The target is an acyl-CoA thioester hydrolase from Clostridia.

Target sequence: MVSKSKIKVRYAETDQMGVVHHSNYAVWYELARTDYIETLGITYKAMEEVGLLVPIINLQSKYIKPAFYDNTLIIETRIKKLLKVKIEFEYKIYREGEEQPINTATTVHAFVNKALKPINLKKESPTIYTKLEQSLEY

Starting minibinder sequence: DNEDERLRRLKRELLRFIEALRREGIISERTANRIKRAVRSMESPEQVEVYARLLRNMVRAMQ

All structures and binding effects here were computed, and would need confirming by experiment.

Introduced into the starting binder, A38Q+V50L was a predicted setback for binding. Ala38, on binder helix 2, had only grazed target Lys117, while Val50, on helix 3, had nestled against target Lys86, Ala110 and Pro118. The variant could not be placed reliably on the target, so its contacts were unknown. Leucine may have crowded the site, but neither substitution could be blamed alone, and the starting design remained the baseline.

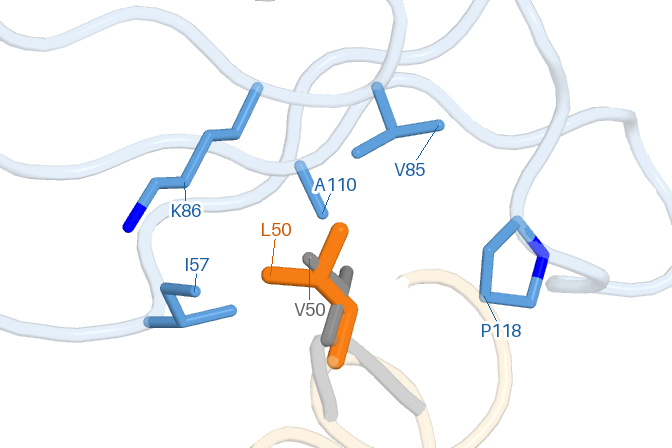
V50L beside target Lys86, Ala110 and Pro118, with the old side chain gray, the new one orange and target residues blue. Dashes in these pictures mark polar contacts in a single prediction; some don't hold up in repeat predictions, and the text doesn't count them.

The computed effect of E46Y was to reduce target engagement relative to the baseline. Glu46, on binder helix 3, had only brushed target Val85, and the tyrosine variant had no dependable binding geometry. So faint an original contact did not explain the loss.

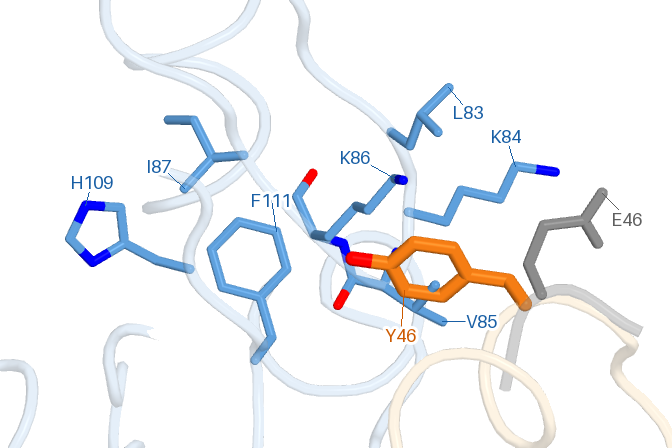
E46Y overlaid on the baseline pose, near target Lys84, Val85 and Lys86.

After A38Q+E46Y+M58F, the binder was predicted to hold the target more loosely than the baseline did. Besides altering the light contacts at positions 38 and 46, this put a rigid ring in place of flexible Met58, which had rested on target Leu116 from helix 3. No trustworthy complex emerged, and the phenylalanine's own effect remained unknown.

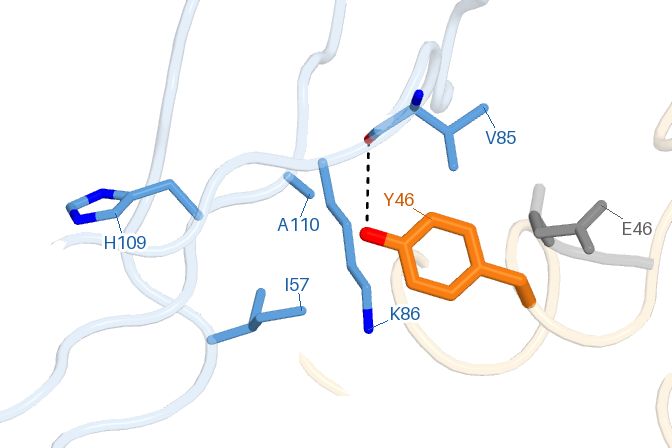
E46Y with target Val85, Lys86 and His109.

Introduced alone, V50Q was a setback for modelled binding. A compact hydrophobic side chain against target Lys86, Ala110 and Pro118 became a longer, polar one, and the binder's placement became uncertain. An amide is costly to bury without hydrogen-bond partners, so this patch probably suited valine better.

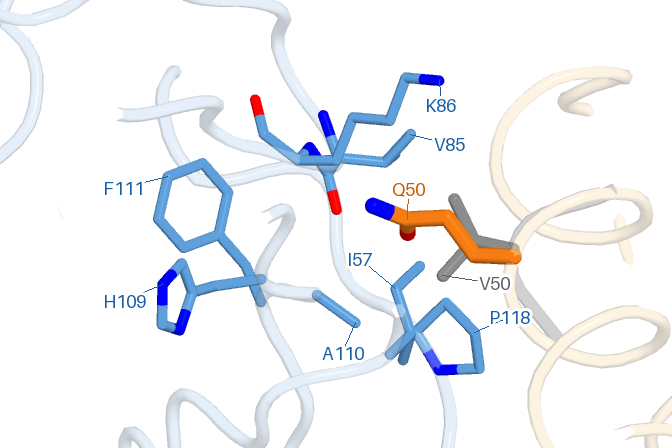
V50Q overlaid on the baseline pose, among target Lys86, Ala110 and Pro118.

A38I improved predicted target engagement relative to the baseline. Where alanine had scarcely reached target Lys117, isoleucine packed against it. Lysine carries its charge at the end of a hydrocarbon chain, and the larger hydrophobic residue plausibly made use of that nonpolar surface. This variant became the baseline.

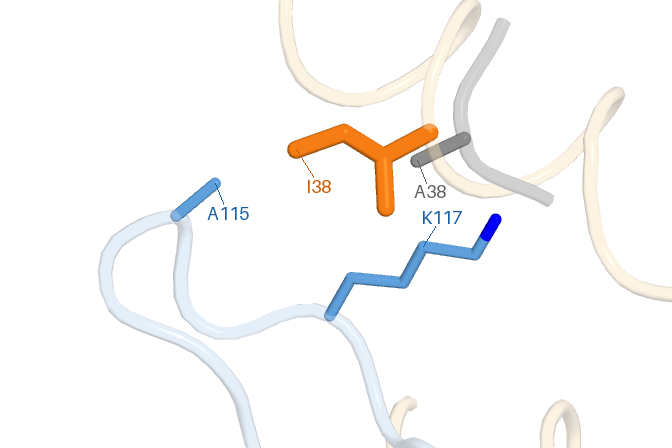
A38I beside target Ala115 and Lys117.

After Q47Y, the binder was expected to hold on far more loosely than the baseline. Gln47, on binder helix 3, had both packed against target Pro118 and hydrogen-bonded to its backbone. The variant had no reliable pose, perhaps because a bulky ring could not put a hydrogen-bond donor where the amide had been.

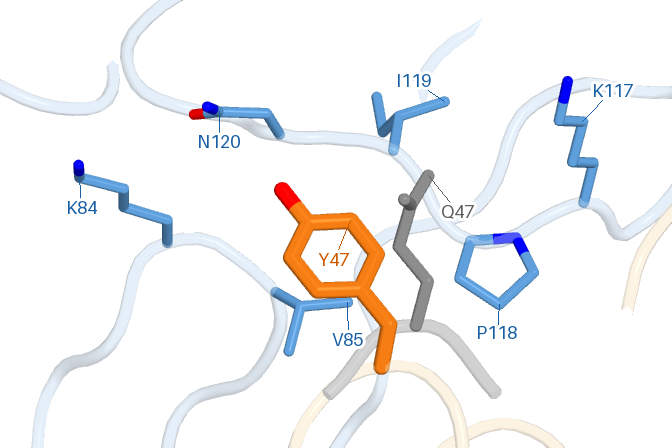
Q47Y near target Lys117, Pro118 and Ile119.

Introduced into the baseline, Q47G+L54V was a large predicted setback. Glycine removed the side chain that bonded to target Pro118, and valine shortened the helix 3 residue that had lain against target Pro55 and Ile57. Both also favor helices less than the residues they replaced. Either could have contributed, and the complex was too uncertain to interpret.

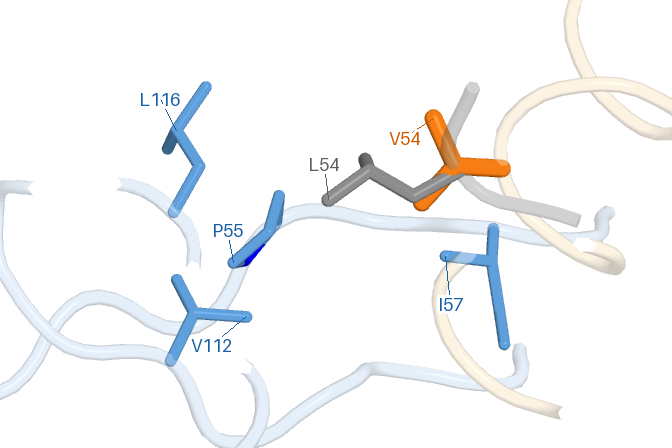
L54V overlaid on the baseline pose, near target Pro55 and Ile57.

With I38D+Y51M+L54F, computed engagement fell far below the baseline, and no convincing arrangement was found. Binder Ile38 had contacted target Lys117, Tyr51 on helix 3 had covered target Leu116 and Pro118, and Leu54 had met target Pro55 and Ile57. Aspartate might look like a natural partner for lysine, but any attraction was apparently too little to offset the combined changes in packing.

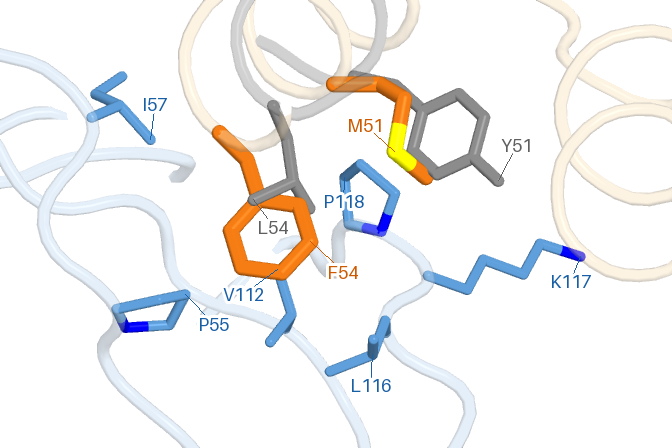
L54F and Y51M with target Pro55, Ile57, Leu116 and Pro118.

After Q47I, the binder's predicted grip was far looser than the baseline's, and its position was unresolved. Isoleucine could in principle pack against target Pro118, but its side chain cannot make glutamine's hydrogen bond. Together with the tyrosine result, this suggested that hydrophobic contact alone was not enough at position 47.

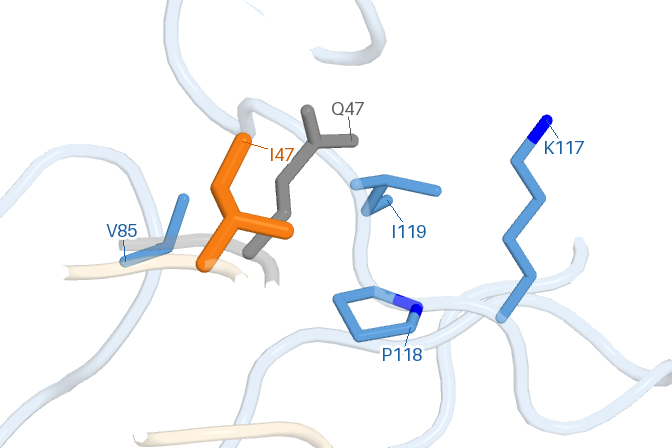
Q47I near target Val85, Pro118 and Ile119.

Introduced into this binder, S41R was a major setback for predicted binding. Ser41, on helix 2, had hydrogen-bonded to target Lys117. Arginine replaced that small partner with a long, positive side chain, so crowding and repulsion were both plausible, although there was no reliable structure to show either.

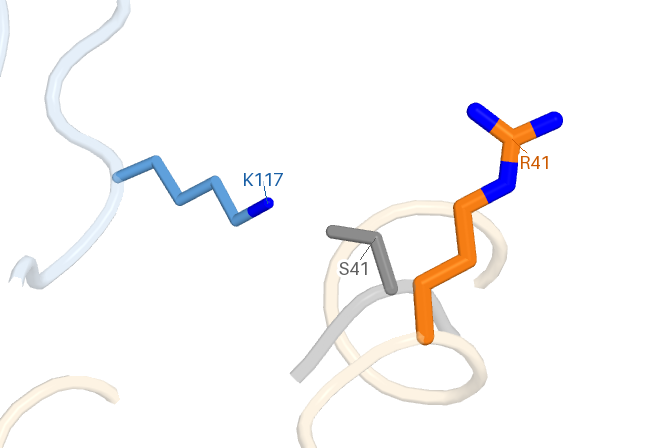
S41R beside target Lys117.

The modelled effect of V50I+R53K was reduced engagement relative to the baseline. Binder Ile50 kept valine's contacts with target Lys86 and Pro118 but traded Ala110 for Val85. On the same helix, Arg53 had leaned on target Ile57, whereas Lys53 lost that contact and put its positive charge near target Lys86. The shifted packing, the repulsion or both could have been responsible.

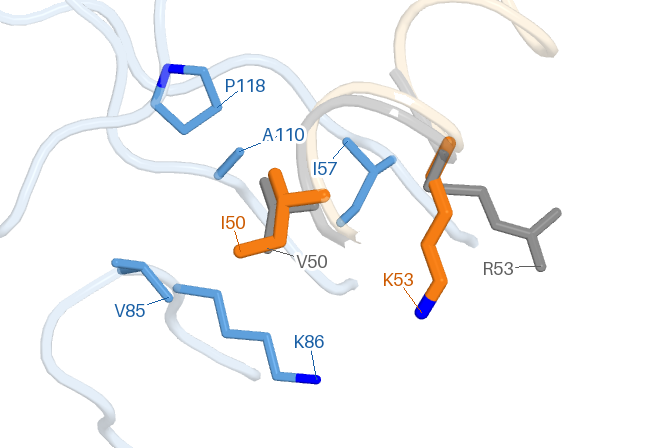
V50I and R53K with target Ile57, Val85, Lys86, Ala110 and Pro118.

After S41Y+L54F, the binder was predicted to hold on far more weakly than the baseline. Aromatic rings replaced both the serine that bonded to target Lys117 and the leucine against target Pro55 and Ile57. The variant found no well-defined placement, possibly because one or both sites lacked room.

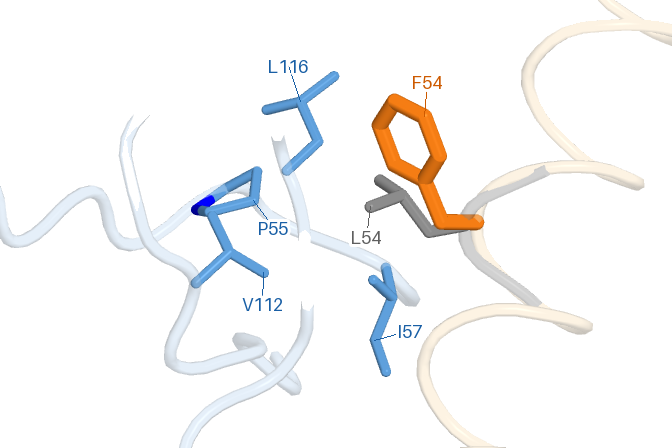
L54F overlaid on the baseline pose, near target Pro55, Ile57 and Val112.

Introduced together, Q47M+L54Y dealt computed binding a large setback and left the pose in doubt. Methionine resembles glutamine in length but lacks the amide that bonded to target Pro118, while tyrosine added bulk where leucine had met target Pro55 and Ile57. Since other replacements of binder Gln47 had been very costly alone, this said little about position 54.

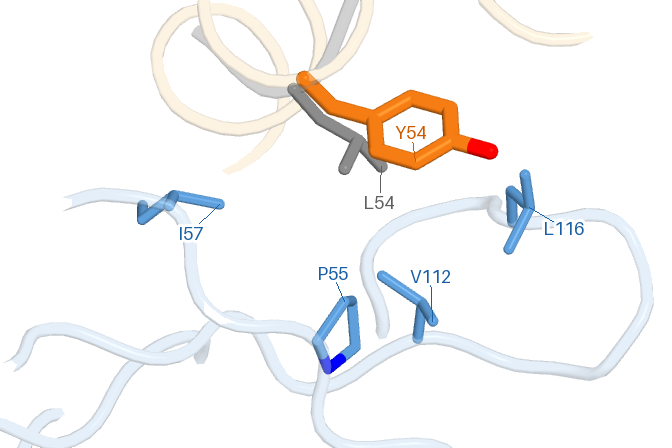
L54Y overlaid on the baseline pose, near target Pro55, Ile57 and Leu116.

Y51N sharply reduced predicted engagement relative to the baseline. The binder's tyrosine had spread across target Leu116 and Pro118, and the asparagine variant gave no credible complex. A small polar side chain probably could not cover this nonpolar stretch of loop.

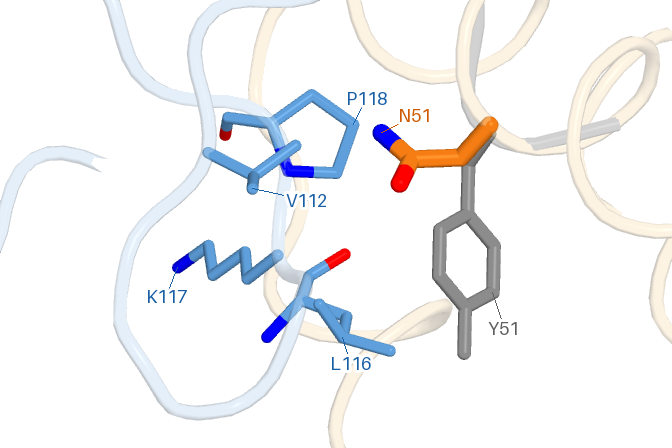
Y51N overlaid on the baseline pose, near target Leu116 and Pro118.

After R53Q, the binder was predicted to hold the target more tightly than the baseline did. Glutamine packed against target Ile57 as arginine had, so the gain may have come from removing positive charge. That reading fitted both Arg53 in the starting design and the later Lys53, each of which had lain near target Lys86. R53Q joined A38I in the baseline.

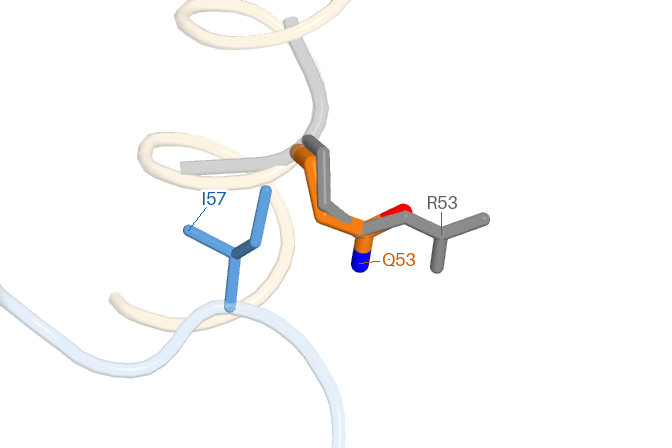
R53Q beside target Ile57.

Introduced into this new baseline, E46Y was a predicted setback for binding. Tyrosine merely skimmed target Val85, as glutamate had, while binder Tyr51 lost its contact with target Leu116. The ring apparently added no useful packing, and losing a negative charge near the target's lysines may also have mattered.

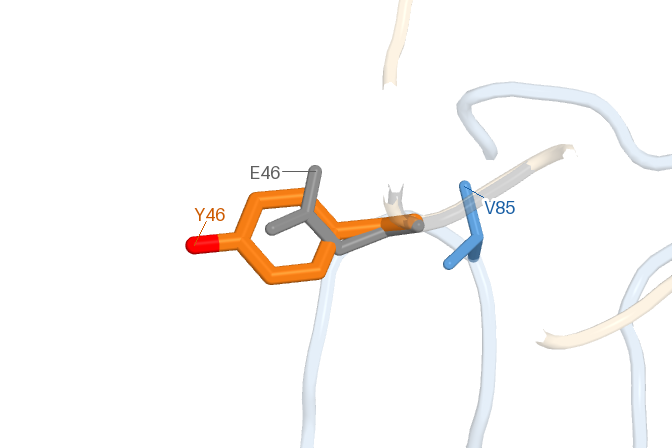
E46Y beside target Val85.

The computed effect of M42L+L54I was improved engagement. In the binder loop between helices 2 and 3, Met42 had rested on target Pro118, whereas Leu42 settled against target Lys117. Binder Ile54 exchanged leucine's packing on target Pro55 and Ile57 for glancing contacts with Ile57, Ala110, Val112 and Leu116. Elsewhere, binder Val50 gained target Val85, and binder Tyr51 lost target Leu116. The interface seemed to have reseated, with neither substitution separable as the cause, and both were carried forward.

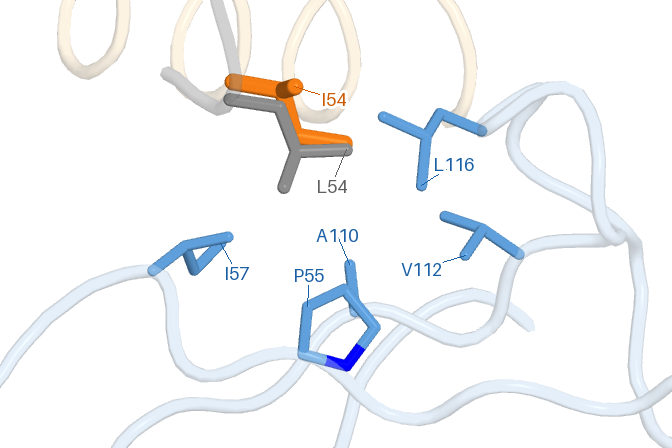
L54I among target Pro55, Ile57, Ala110, Val112 and Leu116.

After E46R+Y51F+I54L, the modelled hold was far looser than the baseline's. Binder Glu46 had by then been packing against target Val85. Arg46 kept that contact and added target Leu83, but brought positive charge close to target Lys81 and Lys86. Binder Phe51 stayed on target Pro118, Leu54 regained target Pro55 and Ile57, and Val50 lost target Val85. Repulsion was a plausible cause, though it could not be separated from the missing tyrosine hydroxyl or the reversion at position 54.

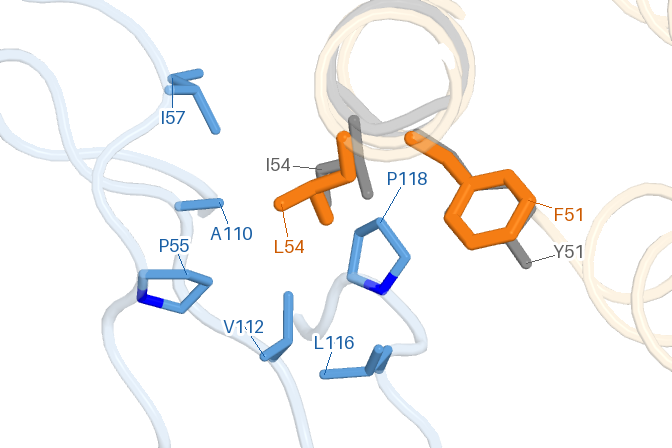
I54L and Y51F with target Pro55, Ile57, Leu116 and Pro118.

Introduced into the baseline, E19R+I35R+M62A was an improvement for predicted binding. These positions lay on binder helices 1, 2 and 3, respectively, and none made a persistent contact with the target before or after. The contacts therefore did not explain the gain. All three substitutions were kept.

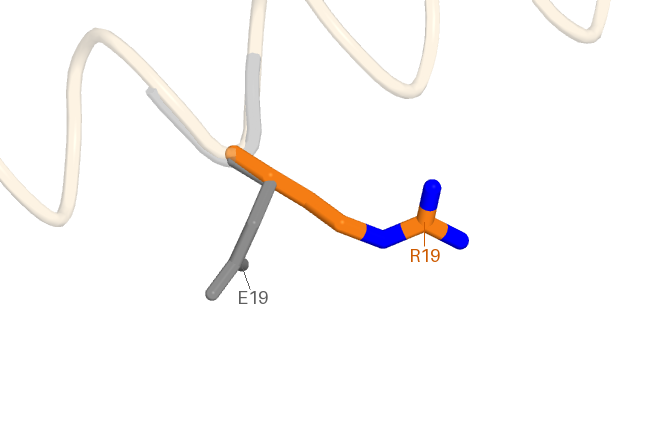
E19R, with no target residue close enough to be drawn.

That variant was the best overall, and was predicted to bind far better than the starting design, with a confidently modelled interface. It carried E19R+I35R+A38I+M42L+R53Q+L54I+M62A.

Final sequence: DNEDERLRRLKRELLRFIRALRREGIISERTANRRKRIVRSLESPEQVEVYAQILRNMVRAAQ

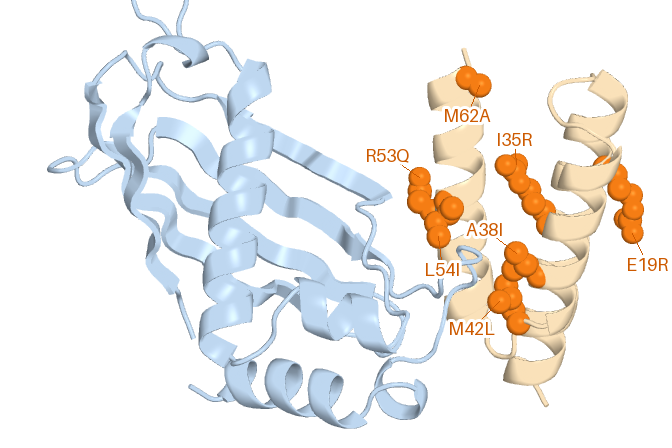
The final complex, with the target pale blue, the binder pale orange and side chains that differ from the start shown as orange spheres.

The predictions favored a binder that gripped the target loop around Lys117 and Pro118. Target Lys117 was met by hydrophobic side chains at binder positions 38 and 42, and by a small hydrogen-bonding serine at 41. Target Pro118 was best served by the binder's Gln47, with its bond to the backbone, a compact hydrophobic Val50 and an aromatic Tyr51. At target Ile57, the favored arrangement was a neutral binder Gln53 for packing, plus a backbone hydrogen bond from binder Asn57, which was never varied. Position 54 accommodated leucine or isoleucine, though it was never changed alone.

The predictions disfavored replacing binder Gln47, putting a polar amide at 50 or 51, placing a large side chain at 41, or using tyrosine at 46. With less certainty, because the evidence came largely from combined substitutions, they also argued against aromatic rings at 54 and against positive charge at 46 or 53, near target Lys86.